User: The target is a bacterial BrnT family toxin, with this sequence: MKFVWDEHKNQINIKKHGVSFDEAKEVFDGSPLVYFDVDSSLNEDRYIAIGFSGARLLAVAFVNRDAGTTRIISARKALKSEEKRYGRGY

The starting design is a minibinder with this sequence: SKKEDALATIEMMKQFPGERLDKLYDKVPDSLKKEVEELLKEVEEEADKFMEKVENGEPLDRKKFRDFINKVQRKIRDIMRKARKEMRQ

Predicted structure:
């Protein structure tokens, strides 16, 4: 799986959320809970992946591109409600 | 208990798609609102079928439950794609 992102947005995300997109891509090495993000999908299909980057649980916004490429849009620590959903597997 | 956990699981998955379908309803053109309502009805009917089996002592069929949730997610995406196409006109 290949990952792409806007490096300027990565720097903003680090400053704002304390999460790099390098860390965020680790979520996809495991078994993330993935769902379609209705609020953000007005112009393109956007998804949220809830999963671990090692010891912490993240919520990663992403878009699927051609050829198995994933574009990371943003990443943050998972909310408590997202943590509960991840634990249930849905 | 496993029965109580299964019923809670079904109820939570019914509520989560319901919240997303309400948001979808607000975002789509009027021409697609009936399709969103029909999807919401499908989710409620299918959740009720899962709940009935669990109430009757059957374990929750986790694969069928997951497959249903994935189908709902695909349908939500497809409706949003239709909405985007219509709003371009």
């Amino acid at each position: 799986m290949k990952f792409v992102w806007d490096e300027h947005k990565n720097q903003i995300n680090i400053k704002k959320h304390g999460v790099s997109f390098d860390e965020a891509k680790e979520v996809f090495d495991g078994s993330p809970l993935v769902y379609f993000d209705v609020d953000s999908s007005l112009n393109e299909d956007r998804y949220i992946a809830i999963g671990f980057s090692g010891a912490r649980l993240l919520a990663v916004a992403f878009v699927n591109r051609d050829a198995g490429t994933t574009r990371i849009i943003s990443a943050r620590k998972a909310l408590k409600s997202e943590e509960k959903r991840y634990g249930r597997g849905y | 208990s496993k029965k109580e956990d299964a019923l809670a699981t079904i109820e939570m998955m019914k509520q989560f798609p319901g919240e997303r379908l309400d948001k979808l309803y607000d975002k789509v053109p009027d021409s697609l609102k009936k399709e969103v309502e029909e999807l919401l009805k499908e989710v409620e009917e299918e959740a009720d079928k899962f709940m009935e089996k669990v109430e009757n002592g059957e374990p929750l069929d986790r694969k069928k439950f997951r497959d249903f949730i994935n189908k709902v997610q695909r349908k939500i995406r497809d409706i949003m794609r239709k909405a985007r196409k219509e709003m371009r006109q």

Model: All structures and outcomes here are computed by a structural model, so they are plausible but unconfirmed by measurement.

User: The first design changes the binder's arginine 66 to isoleucine and arginine 81 to lysine. In its third helix, Arg66 has no steady target contact and Arg81 forms a salt bridge with the target's Asp45. What happens?

Model: It scores below the starting design, which remains the running best, and has no reliable pose. Lysine keeps the charge but may reach Asp45 less well, though either substitution could be responsible.

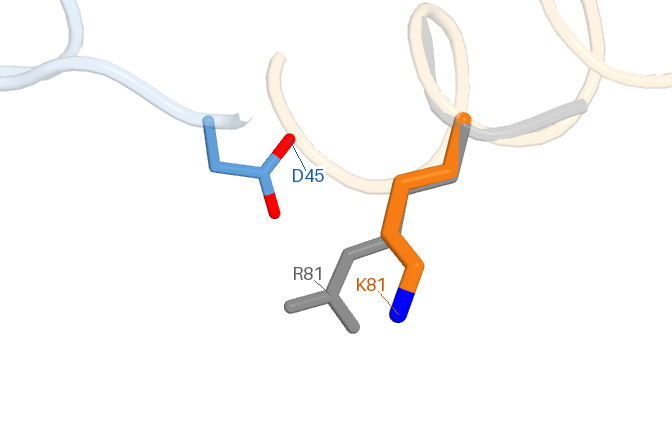
Arginine 81 to lysine beside the target's Asp45, with the old side chain gray, the new one orange and target residues blue. In every panel, a dashed line is a polar contact in that particular model; the discussion ignores those that don't recur across predictions.

User: What about arginine 77 to asparagine with arginine 81 to methionine? Arg77 rests against the target's Phe36 and Asp45, and Arg81 pairs with Asp45.

Model: This is predicted to impair binding, and the model cannot place the binder confidently. Removing positive charges beside an acidic residue is a plausible cause.

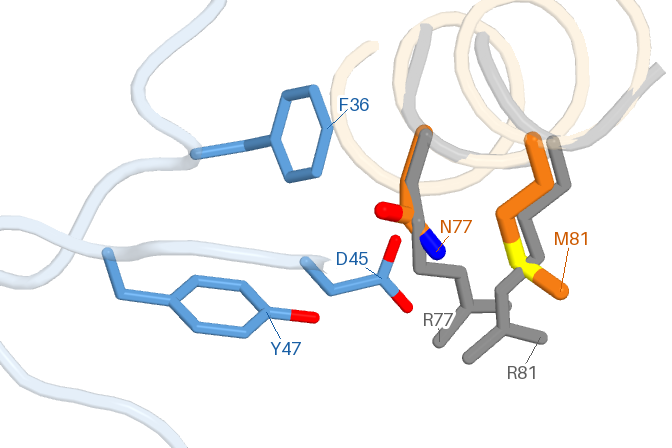
Arginine 77 to asparagine and arginine 81 to methionine, overlaid on the earlier pose near the target's Phe36, Asp45 and Tyr47.

User: And lysine 27 to proline with methionine 80 to tryptophan? Lys27, in the first helix, touches the target's Val38 and Asp39, while Met80, in the third, touches its Phe36, Val38 and Ser41.

Model: The pair is expected to hurt, and the pose is uncertain. Proline could disrupt the helix, or tryptophan could be too bulky.

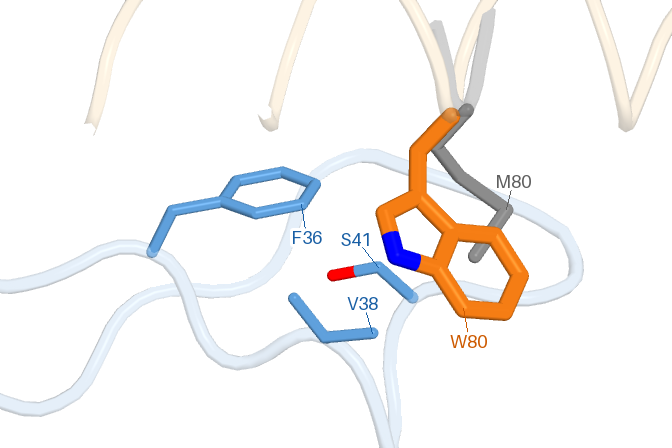
Methionine 80 to tryptophan among the target's Phe36, Val38 and Ser41.

User: How about arginine 20 to tyrosine with isoleucine 76 to valine? Arg20 hydrogen-bonds to the backbone of the target's Phe36, and Ile76 lies against that same strand residue.

Model: It scores about level with the start and is not carried forward. Tyr20 keeps the hydrogen bond and also meets the target's Val38, while Val76 still touches Phe36. The binder's Phe16 trades the target's Tyr35 for Tyr90. Preserving the Phe36 contacts may explain the tie.

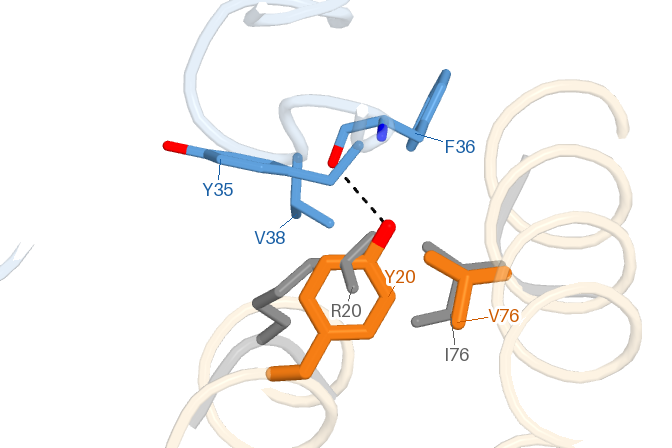
Arginine 20 to tyrosine and isoleucine 76 to valine near the target's Tyr35, Phe36 and Val38.

User: Suppose we change lysine 23 to glutamate and arginine 84 to glutamine. Lys23 forms a salt bridge with the target's Asp39. Arg84 lies along a target loop, hydrogen-bonding to the Ser41 backbone, touching Leu42, Asn43 and Glu44, and pairing with Asp45.

Model: That scores below the start, with no dependable pose. Glutamate may repel Asp39, and neutral glutamine cannot form a salt bridge with Asp45.

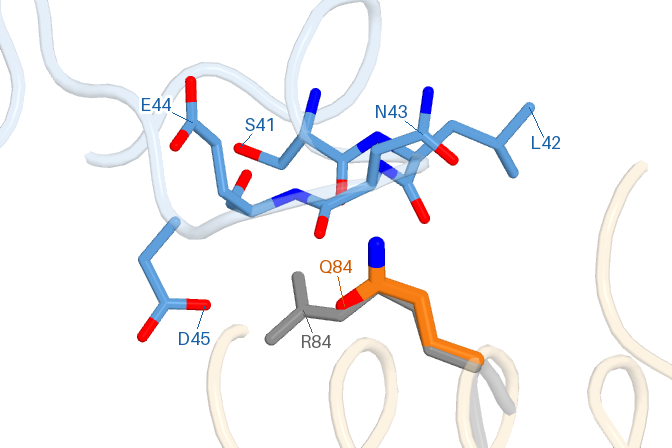
Arginine 84 to glutamine, overlaid on the earlier pose along the target's Ser41 to Asp45.

User: What of threonine 9 to leucine with arginine 84 to lysine? Thr9 touches the target's Tyr90, and Arg84 holds that loop.

Model: Binding is predicted to be impaired, and no clear pose emerges. Lysine lacks arginine's broad, hydrogen-bonding tip, so charge alone may not suffice, but Leu9 could also be at fault.

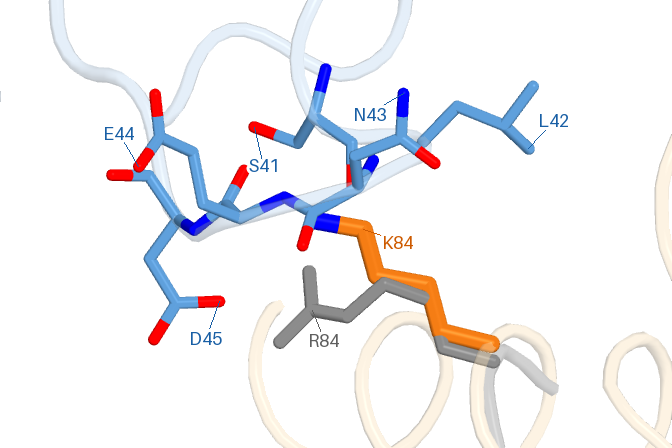
Arginine 84 to lysine, overlaid on the earlier pose along the target's Ser41 to Asp45.

User: And lysine 27 to isoleucine with arginine 84 to threonine? Lys27 meets the target's Val38 and Asp39, and Arg84 spans its Ser41 to Asp45.

Model: This is expected to hurt, and the placement is unreliable. Threonine is probably too short to span the loop. Every replacement of Arg84 so far scores below the start, though always with a second substitution.

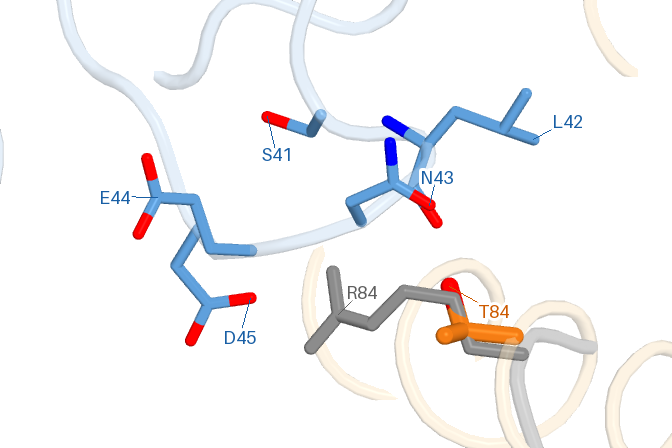
Arginine 84 to threonine, overlaid on the earlier pose along the target's Ser41 to Asp45.

User: How does methionine 12 to isoleucine with lysine 23 to tyrosine fare? Met12, in the first helix, rests on the target's Arg88 and Tyr90, and Lys23 pairs with its Asp39.

Model: It scores below the start, without a trustworthy pose. Tyrosine gives up the charge facing Asp39, and branched isoleucine may fit less readily than flexible methionine.

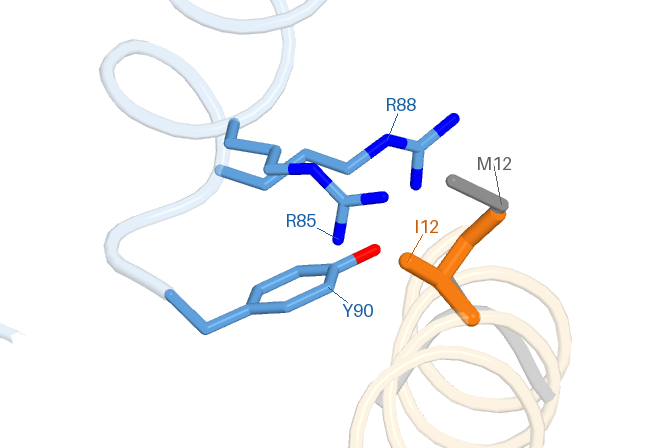
Methionine 12 to isoleucine, overlaid on the earlier pose near the target's Arg85, Arg88 and Tyr90.

User: Consider lysine 23 to glutamate with arginine 81 to isoleucine. The old residues form salt bridges with the target's Asp39 and Asp45, respectively.

Model: The combination is predicted to impair binding, and the model settles on no pose. Both acidic residues lose a positive partner, which likely matters.

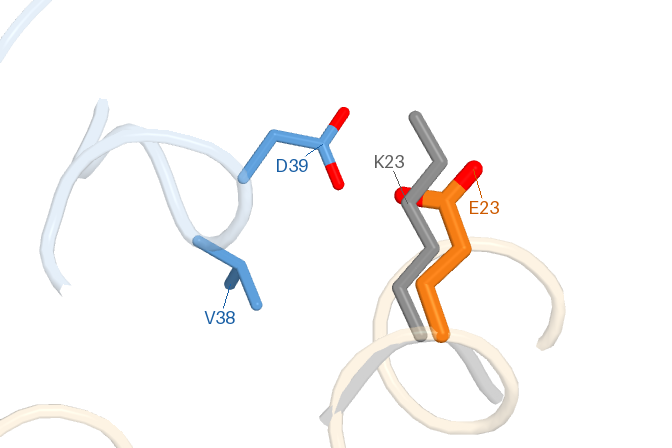
Lysine 23 to glutamate, overlaid on the earlier pose near the target's Val38 and Asp39.

User: What about lysine 23 to arginine with arginine 81 to aspartate, at those same salt bridges?

Model: It scores below the start, and its pose is doubtful. Arg23 keeps its charge, so Asp81 repelling the target's Asp45 seems the likelier cause, though neither substitution is isolated.

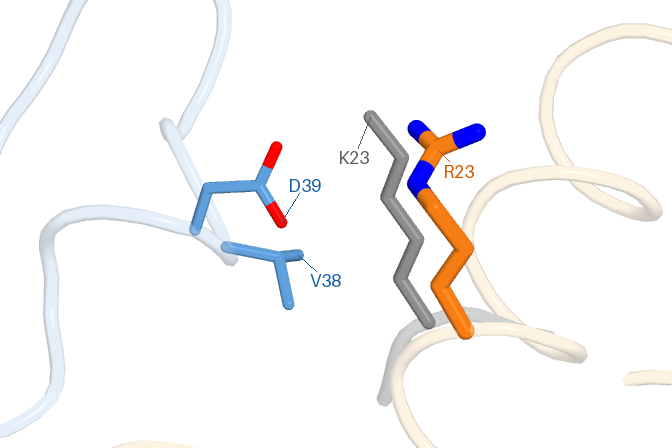
Lysine 23 to arginine, overlaid on the earlier pose near the target's Val38 and Asp39.

User: And leucine 24 to alanine with arginine 77 to lysine? Leu24 sits against the target's Val38, and Arg77 against its Phe36 and Asp45.

Model: These are expected to hurt, leaving the binder without a secure placement. Alanine offers less hydrophobic surface, and lysine lacks the flat group that arginine can lay against a ring. Either may contribute.

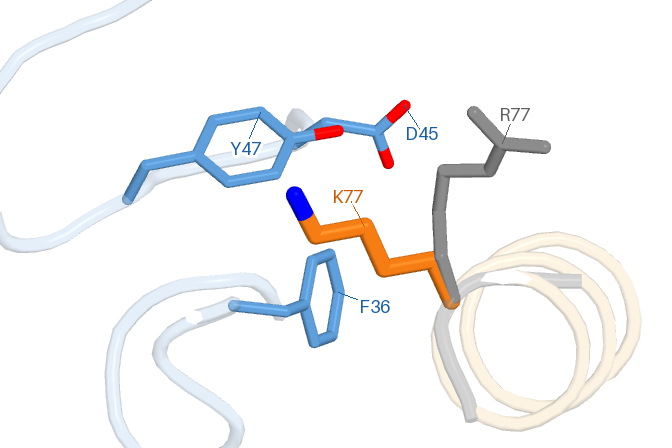
Arginine 77 to lysine, overlaid on the earlier pose near the target's Phe36, Asp45 and Tyr47.

User: What happens with methionine 12 to glutamate and arginine 20 to glutamine? Met12 touches the target's Arg88 and Tyr90, and Arg20 hydrogen-bonds to its Phe36 backbone.

Model: This scores far above the start and becomes the running best, so both substitutions carry forward. Glu12 forms a salt bridge with the target's Arg85 and still touches Tyr90, while Gln20 keeps the backbone bond. The binder's Arg62 gains a hydrogen bond to the target's Arg88 backbone, and Lys27 no longer rests against Asp39. An acidic side chain plausibly suits this basic target helix, but the credit cannot be divided between the substitutions.

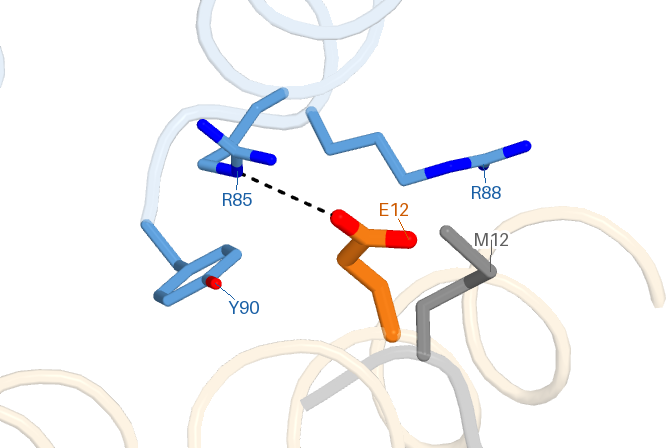
Methionine 12 to glutamate near the target's Arg85, Arg88 and Tyr90.

User: From there, what about proline 17 to histidine with glutamate 38 to aspartate? Neither Pro17, in the binder's first helix, nor Glu38, in its second, steadily contacts the target.

Model: The pair is predicted to improve binding, and this is the new running best. His17 only grazes the target's Tyr90, and Asp38 makes no steady contact. The binder's Glu12 now pairs with the target's Lys84 and Arg88 instead of Arg85, and Met13 reaches Tyr90. Removing proline may let the first helix settle differently, though the new residues' own contacts explain little.

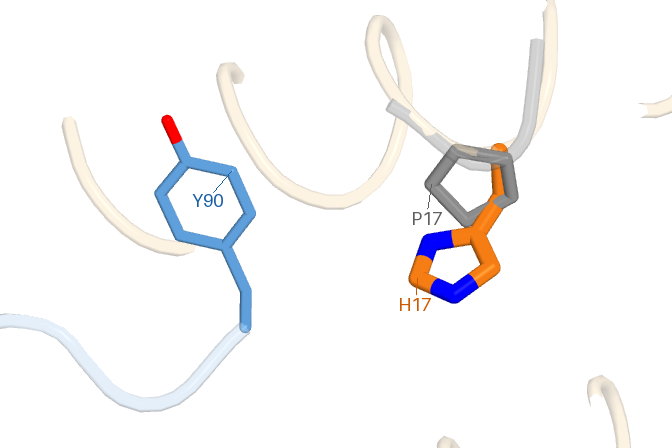
Proline 17 to histidine near the target's Tyr90.

User: How about lysine 27 to leucine with lysine 34 to glycine? Lys27 touches the target's Val38 and now forms a salt bridge with Asp39, while Lys34, in the second helix, has no steady contact.

Model: Little change is predicted, and the running best stands. Leu27 keeps the Val38 contact without the salt bridge, and Gly34 stays clear of the target. That bridge may be dispensable, perhaps because the binder's Lys23 also pairs with Asp39.

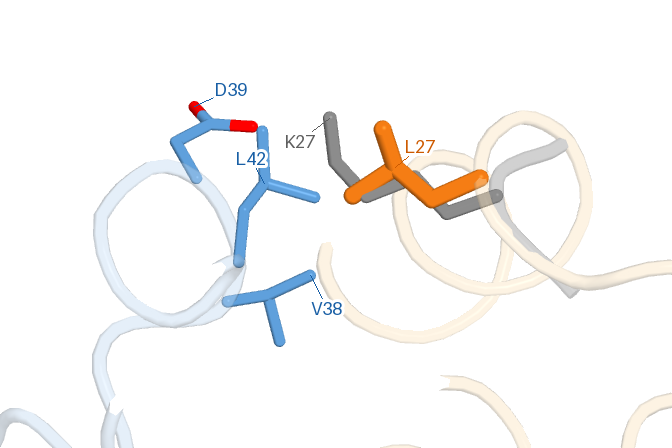
Lysine 27 to leucine near the target's Val38, Asp39 and Leu42.

User: And glutamine 20 to arginine with leucine 24 to methionine? Gln20 bonds to the target's Phe36 backbone, and Leu24 touches its Val38.

Model: That scores far below the running best, although both contacts survive. The binder's Glu12 and Phe16 lose touch with the target's Tyr90, and Lys23 no longer lies against Asp39. Thr9 gains Tyr90, and Gln73 bonds to the target's Val34 backbone. The first helix may sit less favorably, through either substitution.

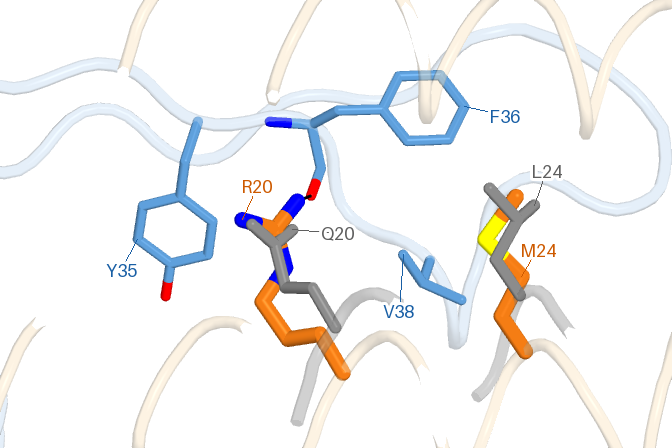
Glutamine 20 to arginine and leucine 24 to methionine near the target's Tyr35, Phe36 and Val38.

User: What of isoleucine 10 to valine with lysine 27 to leucine? Ile10 has no steady target contact, and Lys27 meets the target's Val38 and Asp39.

Model: It scores about the same as the running best and is not kept. Val10 makes no steady contact, and Leu27 now rests on the target's Leu42. This again suggests that position 27 can do without a charge.

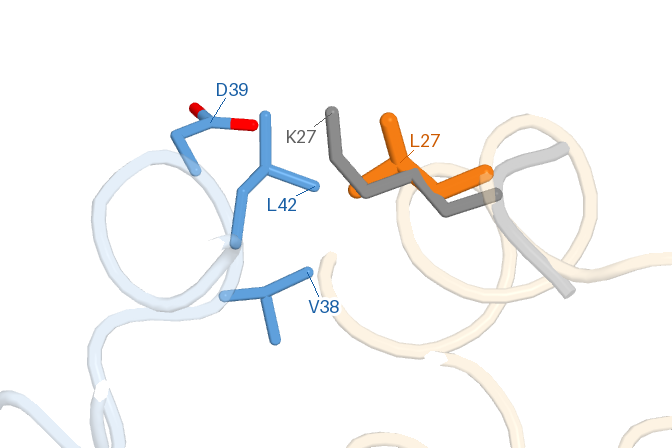
Lysine 27 to leucine beside the target's Val38, Asp39 and Leu42.

User: Suppose we change lysine 23 to leucine and arginine 81 to lysine. They currently form salt bridges with the target's Asp39 and Asp45, respectively.

Model: This is expected to hurt. Leu23 only brushes the target's Val38 and Asp39, and Lys81 scarcely reaches Asp45. The binder's Lys27 moves against Asp39 and Arg77 pairs with Asp45, but these apparently do not make up for the lost bridges.

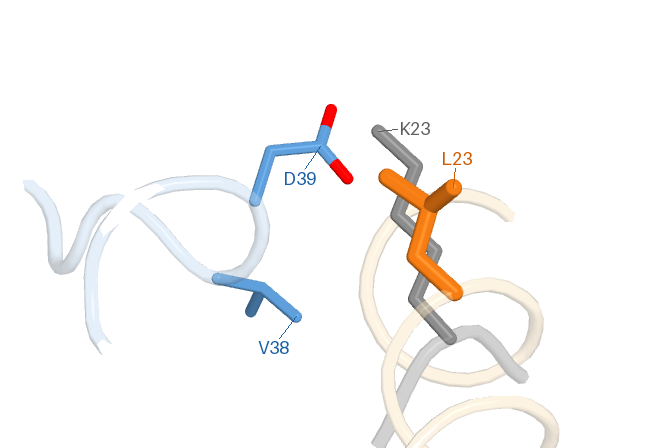
Lysine 23 to leucine near the target's Val38 and Asp39.

User: How does glutamate 12 to asparagine with methionine 80 to lysine fare? Glu12 pairs with the target's Lys84 and Arg88 and touches Tyr90, while Met80 rests on its Phe36 and Val38.

Model: It scores far below the running best, with no reliable pose. Asparagine loses the negative charge, and lysine brings a charge to a hydrophobic patch. Either could account for the drop.

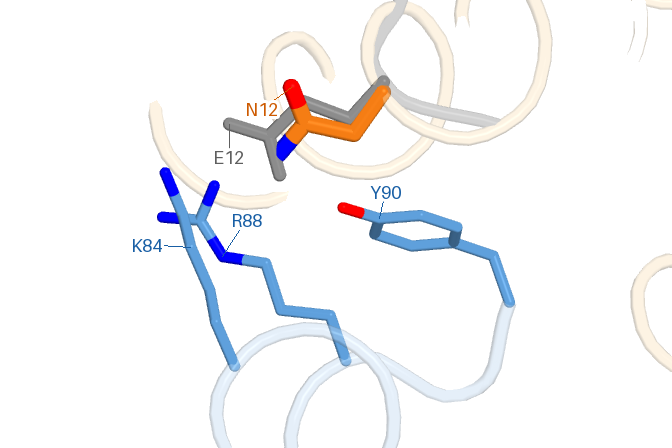
Glutamate 12 to asparagine, overlaid on the earlier pose near the target's Lys84, Arg88 and Tyr90.

User: And glutamine 20 to lysine with isoleucine 69 to tryptophan? Gln20 bonds to the target's Phe36 backbone, and Ile69, in the third helix, touches its Tyr90.

Model: These are predicted to impair binding. Lys20 keeps the bond and adds the target's Val38, but Trp69 makes no steady contact. The binder's Glu12 swaps the target's Lys84 for Arg85 and stops lying against Arg88 and Tyr90, while Arg62 and Arg66 meet Tyr90. Bulky tryptophan may disturb the fit around Tyr90, though Lys20 could contribute.

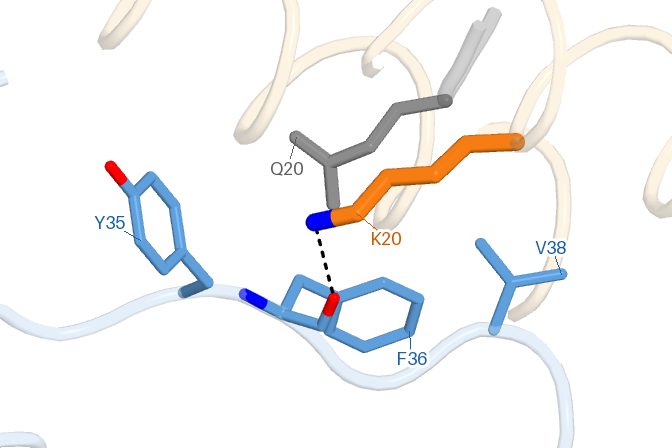
Glutamine 20 to lysine near the target's Tyr35, Phe36 and Val38.

User: Which design is best overall, and what does this target want?

Model: The best combines methionine 12 to glutamate, proline 17 to histidine, arginine 20 to glutamine and glutamate 38 to aspartate. It scores far above the start, with a confidently predicted interface. Its sequence is: SKKEDALATIEEMKQFHGEQLDKLYDKVPDSLKKEVEDLLKEVEEEADKFMEKVENGEPLDRKKFRDFINKVQRKIRDIMRKARKEMRQ

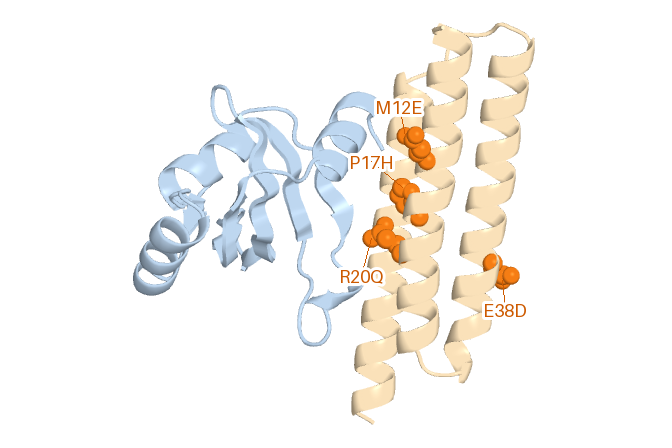
The final complex, with the target pale blue, the binder pale orange and side chains that differ from the start as orange spheres.

The predictions favor matching charges across the binder's first and third helices. Acidic Glu12 and Asp5 face the target's basic helix around Lys84 and Arg88. Positive Lys23 faces the target's Asp39, and arginines at 77, 81 and 84 face Asp45 and its loop.

They also favor hydrophobic side chains between these sites. The binder's Leu24, Ile76 and Met80 cover the target's Phe36 and Val38, while Met13, Phe16, Phe65 and Ile69 surround its Tyr90. Gln20 and Gln73 hydrogen-bond to the target's Phe36 backbone. Position 27 appears to tolerate leucine, and position 76 valine.

Because substitutions come in pairs, the cautions are inferences. The predictions favor avoiding acidic or neutral residues at 23 and 81, replacements for the third helix's interface arginines, even by lysine, and loss of the charge at 12. They also lean against proline in the first helix, arginine or lysine at 20, tryptophan at 69 or 80, and a charge at 80.